# Tuning a minibinder against pyridoxamine 5'-phosphate oxidase

The target is an Actinomycetes protein annotated as pyridoxamine 5'-phosphate oxidase, possibly a single domain of it. Its binding site combines a hydrophobic patch on its strands with charged and aromatic side chains nearby.

Target sequence: MDLDQARDVLRSQHRAVFSAMKSDGTPSMSPVLVALDDNGDVLVSTRATAYKTKQVQRDPRVWLCVLPDSFFGRWIQIAGTATVVPLPEAMDLLVAYYRTISGEHPDWNEYRASMEREQRVVLRIALTGAGPDRTG

Starting binder, 64 residues: MEFSKLQLNKIWFVLADKHEYIEEGVEGADEIARDLLNKSLKAKTDEEFDKAFNEFKKRFGISM

Predicted structure:
């Protein structure tokens, strides 16, 4: 699967499992929501203190399994490299992330306050590979 | 009730955010989250789902 085909899926499928490297060299796996940005990168919202954030800061290699919207729907696998974007720079990305996944927030001022209160960051993921090849 | 894509994303967010709460050690979060998520899962209309999920967000101070 080429990256443009993967990006087509990512425009509408947001539920994923995120994997990063633990300090012992084994993978972590945890649920996330993903959003494709205008530059073709994948955004994940998490907390500055989360294990995902610490793992990416140590080793930027990440993997995603993007789940289907229906039982017989397509799933895809993504490989990429992640950068942690902190506040205040993360705020516009967090707004775009929410808008992509959920649409307009009923109170953007409260959303922004919550992002600051929760100390949210964005993991910005540059895609390096996609699968499954041909059939999955 | 068959859940819409947006409703499934909200459920998935609760699963993801609960994991982060465990990492932060928030007391009582599992019990309250379980109760409010169960109300959302038992909803028979979109309006019942949204009401239950909005109560969840307010209780936890959650932005999604």
């Amino acid at each position: 699967m080429d990256l443009d085909q993967a990006r087509d899926v990512l425009r509408s499928q947001h539920r994923a499992v995120f994997s990063a490297m633990k300090s012992d060299g084994t993978p972590s796996m945890s649920p996330v929501l993903v959003a494709l940005d205008d530059n073709g990168d994948v955004l994940v919202s998490t907390r500055a203190t989360a294990y995902k954030t610490k793992q990416v800061q140590r080793d930027p290699r990440v993997w995603l399994c993007v789940l289907p919207d229906s039982f017989f729907g397509r799933w895809i696998q993504i490989a990429g490299t992640a950068t942690v974007v902190p506040l205040p720079e993360a705020m516009d990305l967090l707004v775009a992330y929410y808008r992509t996944i959920s649409g307009e927030h009923p109170d953007w001022n409260e959303y922004r306050a919550s992002m600051e209160r929760e100390q949210r960051v964005v993991l910005r993921i540059a895609l390096t590979g996609a699968g499954p090849d041909r059939t999955g | 009730m068959e859940f819409s894509k947006l409703q499934l994303n909200k459920i998935w967010f609760v699963l993801a955010d609960k994991h982060e709460y465990i990492e932060e050690g928030v007391e009582g979060a599992d019990e309250i989250a379980r109760d409010l998520l169960n109300k959302s899962l038992k909803a028979k209309t979109d309006e019942e789902f949204d009401k239950a999920f909005n109560e969840f967000k307010k209780r936890f101070g959650i932005s999604m």

The binder meets the site with its first helix and its C-terminal loop. Each candidate is made from, and compared with, the incumbent, the best design so far. All structures and mutation effects are inferred from computed models, not measured.

## 1. H19→K/E20→D

In the first helix, binder H19 rests on target S30, while binder E20 hydrogen-bonds to target T46 and forms salt bridges with R47 and K52. What does H19→K/E20→D do to predicted binding? It improves it, and this candidate becomes the incumbent.

The lysine adds a hydrogen bond to target S30. The shorter aspartate keeps target T46 and K52, trading R47 for contact with A50. The added bond may help, but neither mutation is tested alone here.

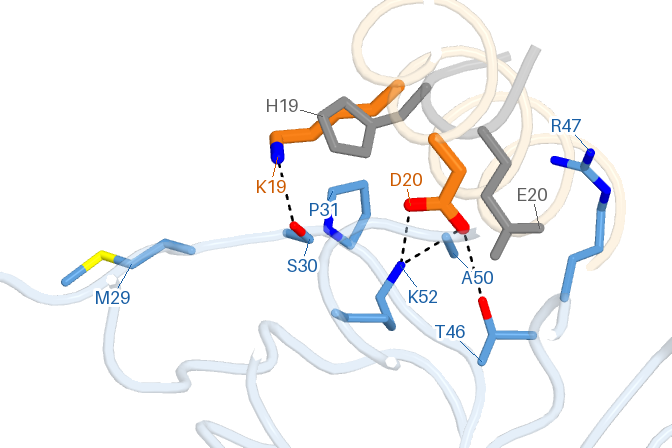
H19→K/E20→D, with old side chains gray, new ones orange and target residues, including S30, T46 and K52, blue. In every panel, a dashed line is a polar contact in that particular model; the text counts only contacts that most of the models share.

## 2. D17→E

Binder D17 forms a salt bridge with target R120. Would D17→E be expected to raise or lower binding? Raise it, most likely, and the mutation is kept.

Glutamate pairs with both R47 and R120 of the target, probably because its extra methylene brings both arginines within reach.

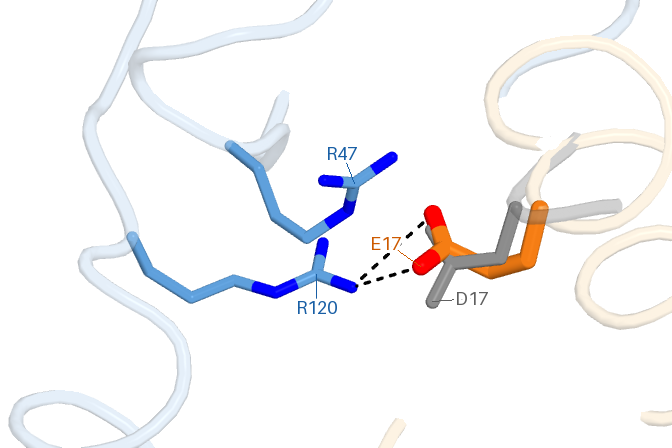
D17→E beside target R47 and R120.

## 3. I62→F

In the binder's terminal loop, I62 lies against target E118 and bonds to it through its backbone. Does I62→F weaken the interaction? No, the modelled interaction is essentially unaffected, and the incumbent stays.

Phenylalanine only grazes target E118, suggesting that the lost contacts matter little here.

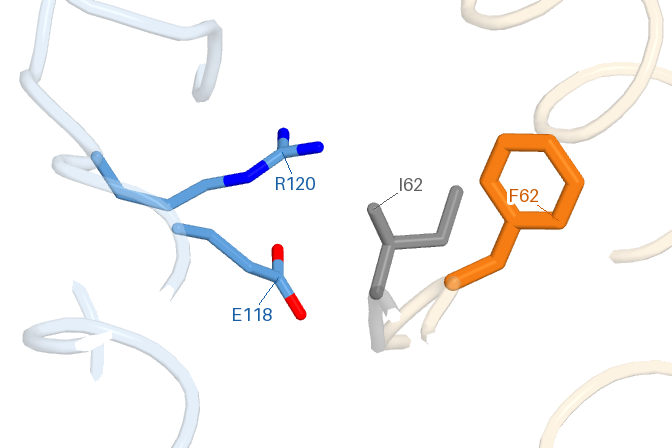
I62→F near target E118 and R120.

## 4. I62→V

Would you expect I62→V, which shortens that same side chain against target E118, to help the binder engage? No, predicted engagement seems unaffected, so isoleucine remains.

Valine still touches target E118 but lacks the backbone hydrogen bond. In this background, the position appears to tolerate both larger and smaller hydrophobic residues.

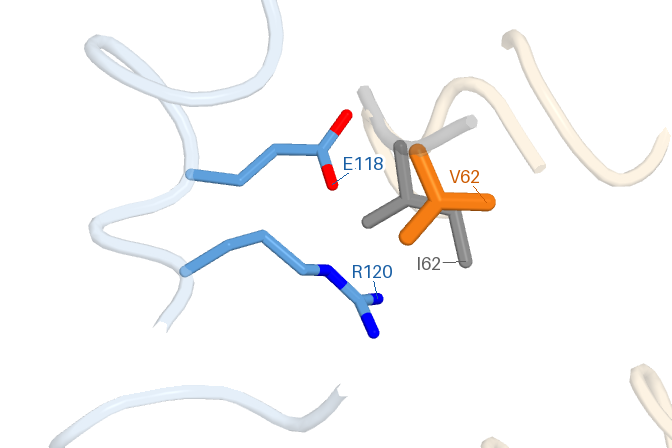
I62→V near target E118 and R120.

## 5. D20→E

Binder D20 contacts target T46, A50 and K52. What is the predicted effect of D20→E on binding? Negative, so the incumbent stands.

Glutamate regains the salt bridge to target R47, but binder K19 loses its hydrogen bonds to target S30 and the M29 backbone. That cost to a neighbor may outweigh the gain.

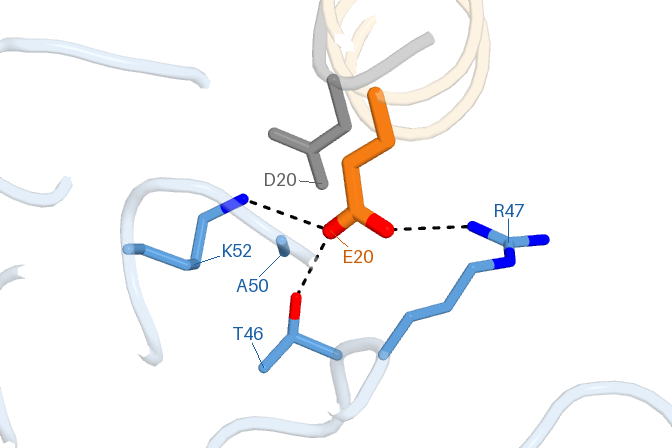
D20→E among target T46, R47, A50 and K52.

## 6. Y21→D

Binder Y21, in the first helix, leans on target R47 and hydrogen-bonds to it. After Y21→D, does the binder bind more or less avidly? Less avidly, the prediction suggests, and the mutation is dropped.

Aspartate forms a salt bridge with target R47, but binder I62 loses target E118, and binder E17 now lies near that like charge. These changes may cost more than the new pair provides.

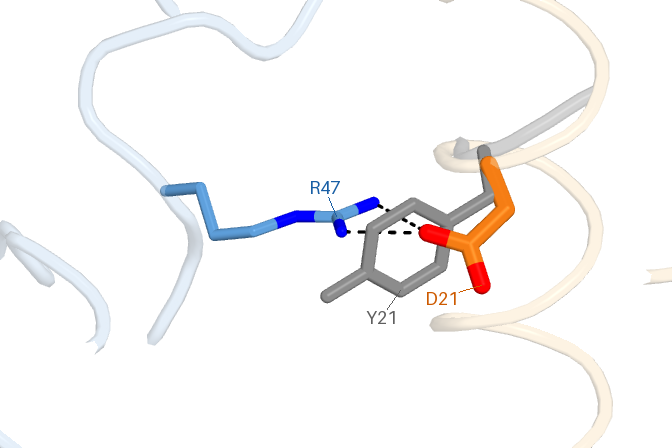
Y21→D beside target R47.

## 7. D20→E/A33→G/S40→M

Binder D20 touches target T46, A50 and K52, whereas A33 and S40, in the binder's second helix, make no lasting target contact. How does D20→E/A33→G/S40→M affect predicted binding? It improves it, and all three mutations carry forward.

Glutamate again reaches target R47, while glycine and methionine stay off the interface. Since D20→E alone fares worse, the second-helix pair apparently makes the difference, though the contacts do not show how.

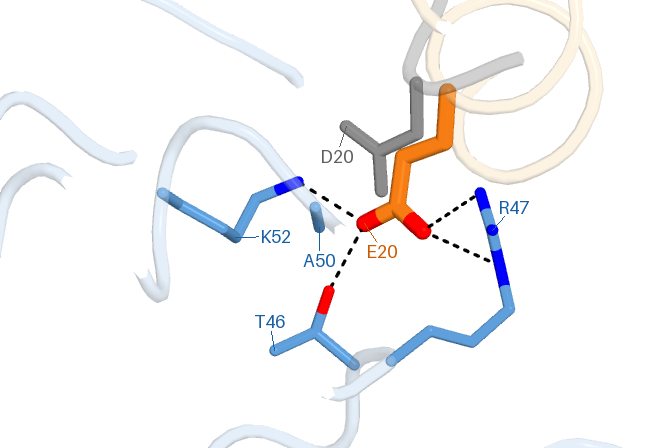
D20→E among target T46, R47, A50 and K52.

## 8. E20→W

Binder E20 now bonds to target T46, R47 and K52. Relative to the incumbent, should E20→W raise or lower predicted binding? Lower it, most likely, so glutamate stays.

Tryptophan lies against target R47 but makes none of those polar bonds. This positively charged spot seems to call for an acid.

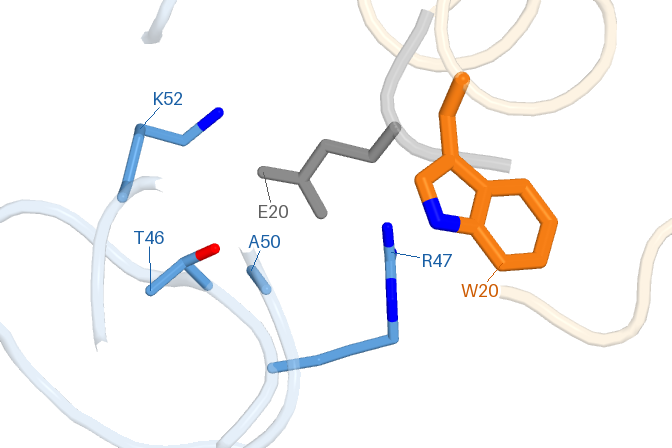
E20→W among target T46, R47, A50 and K52.

## 9. W12→L

Binder W12, in the first helix, nestles among target R15, A16, P31, L33 and L67, hydrogen-bonding to the target backbone at A16 and V32. Does W12→L weaken the interaction? Yes, it weakens the modelled interaction, and tryptophan is retained.

Leucine touches target R15, P31, V32 and L33 but misses A16 and L67. It probably underfills the pocket, and its side chain cannot donate a hydrogen bond as the indole does.

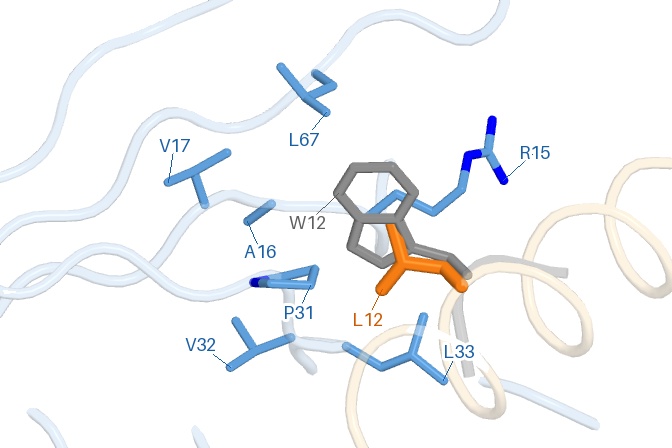
W12→L among target R15, A16, P31, V32, L33 and L67.

## 10. E23→M

Late in the first helix, binder E23 rests against target Y51. Would you expect E23→M to help engagement? No, it is predicted to hinder it greatly, and the incumbent holds.

Methionine still touches target Y51, while binder E20 loses target R47 and binder S63 loses target H105. The missing charge may matter, but the contacts do not fully explain so large a drop.

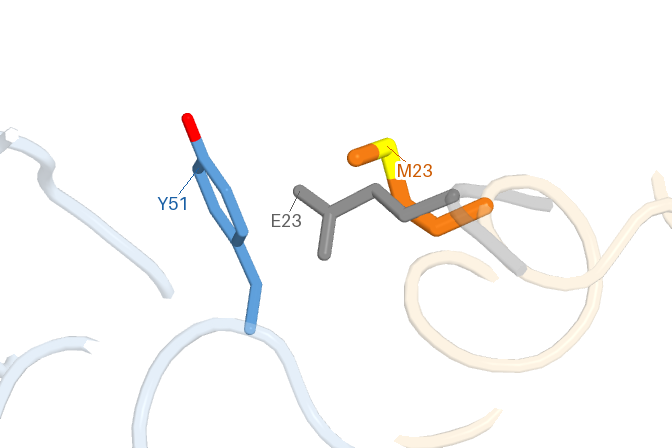
E23→M beside target Y51.

## 11. E23→L/E24→F

Binder E23 touches target Y51, and its neighbor E24 pairs with target R47 and hydrogen-bonds to T49. What is the effect of E23→L/E24→F on computed binding? Strongly negative, so neither mutation is kept.

Neither new residue holds a target contact, and binder K19 and E20 lose contacts too. Hydrophobic replacements seem to loosen this polar end of the helix, though their separate shares are unknown.

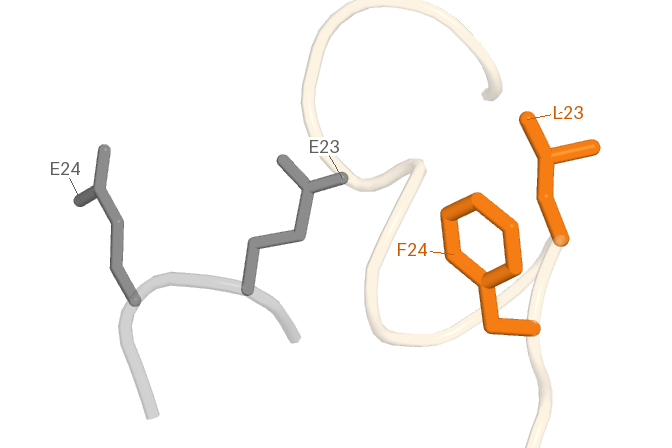
E23→L/E24→F, with the old binder laid onto the new pose and no target residue near enough to draw.

## 12. I62→V

In the present incumbent, binder I62 only brushes target S114 and E118. After I62→V, does the binder bind more or less avidly? More avidly, by prediction, and valine carries forward.

Valine settles against target E118. The same mutation is neutral in candidate 4, where isoleucine already sits snugly, so the benefit may come from restoring a contact that has since loosened.

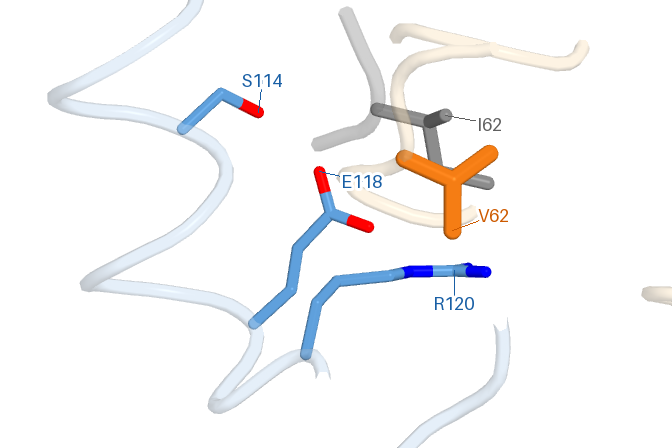
I62→V near target S114, E118 and R120.

## 13. L8→N

Early in the first helix, binder L8 lies against target R15. What does L8→N do to predicted binding? Essentially nothing, and leucine stays.

Asparagine touches the same arginine, suggesting that this contact does not require a hydrophobic side chain.

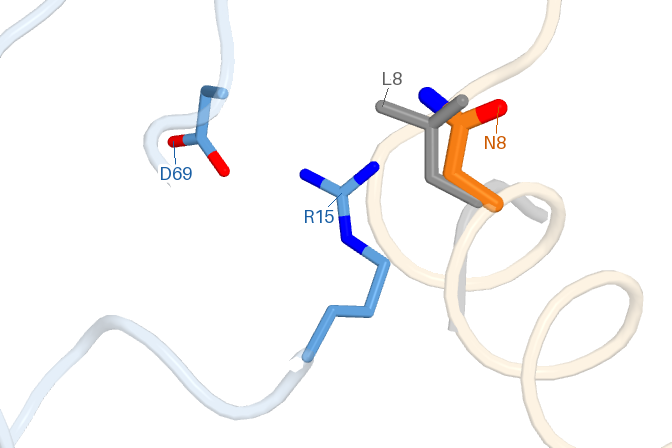
L8→N near target R15 and D69.

## 14. N9→D/I22→Q/L41→N

Binder N9 hydrogen-bonds to target R15 and touches I101. Binder I22 and L41, in the first and second helices, have no regular target partner. Would N9→D/I22→Q/L41→N be expected to raise or lower binding? Lower it, most likely, and the candidate is set aside.

Aspartate forms a salt bridge with target R15 but leaves I101, and binder K5 loses its salt bridge to target D69. The other two mutations remain off the interface and might unsettle the binder's fold, so no single cause can be assigned.

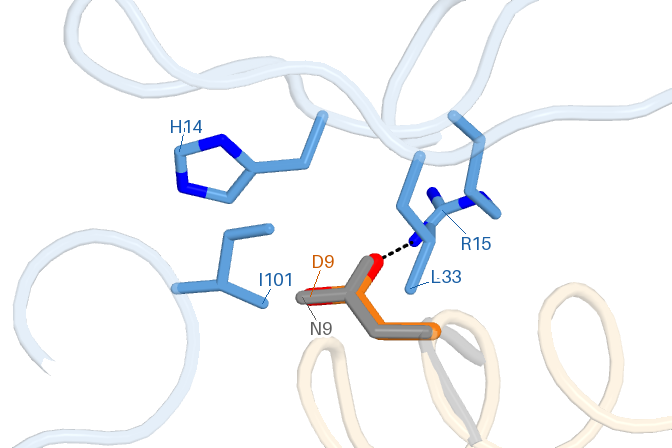
N9→D among target H14, R15, L33 and I101.

## 15. L6→P/F13→V/E24→S

Along the first helix, binder L6, F13 and E24 contact target S102, L33 and R47, respectively. Does L6→P/F13→V/E24→S weaken the interaction? Yes, the predicted interaction weakens sharply, and the incumbent remains.

Valine still meets target L33, but proline and serine hold no target contact. A proline-distorted helix and the lost salt bridge to target R47 are both plausible causes that this candidate cannot separate.

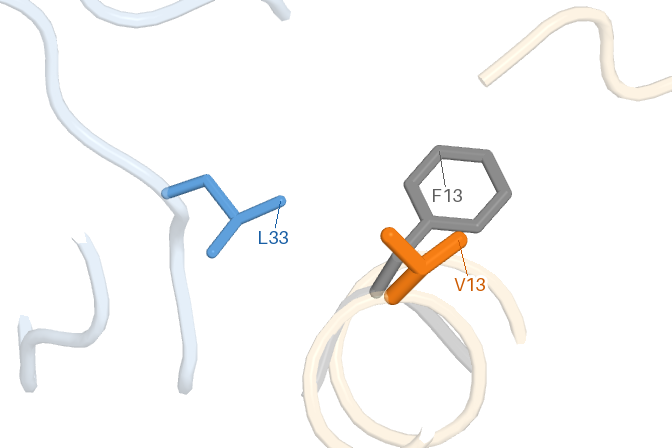
F13→V beside target L33.

## 16. K5→N

Near the helix's start, binder K5 bonds to the backbone of target S12 and pairs with D69. Would you expect K5→N to help engagement? No, modelled engagement seems unaffected, so lysine stays.

Asparagine hydrogen-bonds to target R15 and still touches D69, perhaps replacing one set of polar contacts with a comparable one.

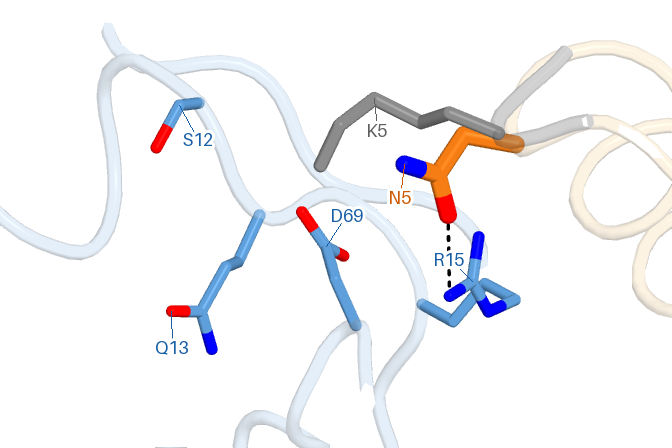
K5→N among target S12, Q13, R15 and D69.

## 17. A16→P

Binder A16 sits mid-helix against target P31. What is the predicted effect of A16→P on binding? Strongly negative, and alanine is retained.

Proline keeps that contact, but a turn further along, binder K19 loses target S30 and binder E20 loses target T46 and K52. Lacking a backbone amide hydrogen, proline probably bends the helix and displaces them.

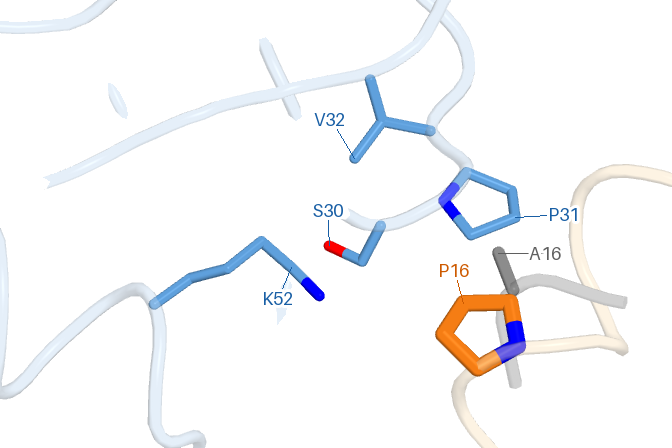
A16→P near target S30, P31, V32 and K52.

## 18. E20→D

Binder E20 engages target T46, R47 and K52. After E20→D, does the binder bind more or less avidly? Apparently neither: predicted binding looks unchanged, and glutamate stays.

Aspartate keeps only target K52, but binder E17 and Y21 gain bonds to target R47, which may compensate. Taken with candidate 5, this suggests that the choice between the acids depends on the surrounding sequence.

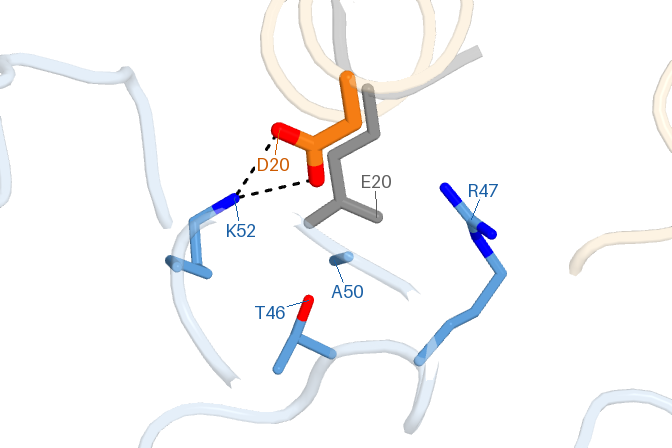
E20→D among target T46, R47, A50 and K52.

## 19. Y21→L

Binder Y21 rests on target R47, now without a hydrogen bond. What does Y21→L do to predicted binding? It improves it, giving a new incumbent.

Leucine scarcely reaches target R47, which exchanges its salt bridge with binder E24 for one with binder E17. Removing the ring may free the arginine to shift, while leucine, unlike the aspartate of candidate 6, favors a helix and adds no competing charge.

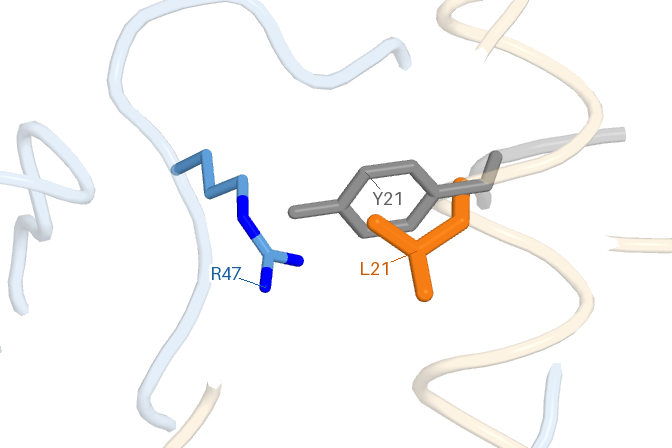
Y21→L beside target R47.

## What this target wants

Candidate 19 is the best overall, with predicted binding far better than the start. It carries D17→E/H19→K/Y21→L/A33→G/S40→M/I62→V.

Final sequence: MEFSKLQLNKIWFVLAEKKELIEEGVEGADEIGRDLLNKMLKAKTDEEFDKAFNEFKKRFGVSM

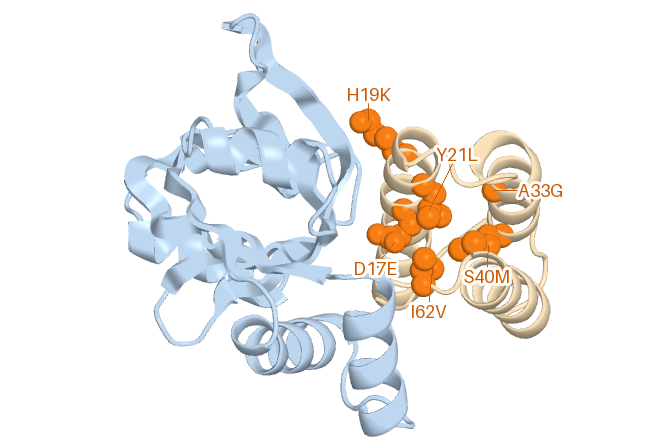
The final complex, with the target pale blue, the binder pale orange and side chains that differ from the start as orange spheres.

The predictions favor an unbroken first helix that places tryptophan at binder position 12 in the pocket around target P31 and L33, flanked by binder F13 and A16. They also favor acids facing the target's basic cluster: glutamate at 17 for target R47 and R120, and either acid at 20 for target K52. The best candidates keep lysine at 19 against target S30 and glutamates at 23 and 24 near target Y51 and T49.

Leucine at binder position 21 and valine at 62 are favored in the later backgrounds, as is the second-helix pair G33 and M40, while positions 5 and 8 each tolerate asparagine. The predictions argue against proline within the binding helix, leucine at 12, aspartate at 21, and hydrophobic replacements for the acids at 20 and 23. A new salt bridge does not guarantee a predicted gain, so judge each mutation by what happens across the whole interface.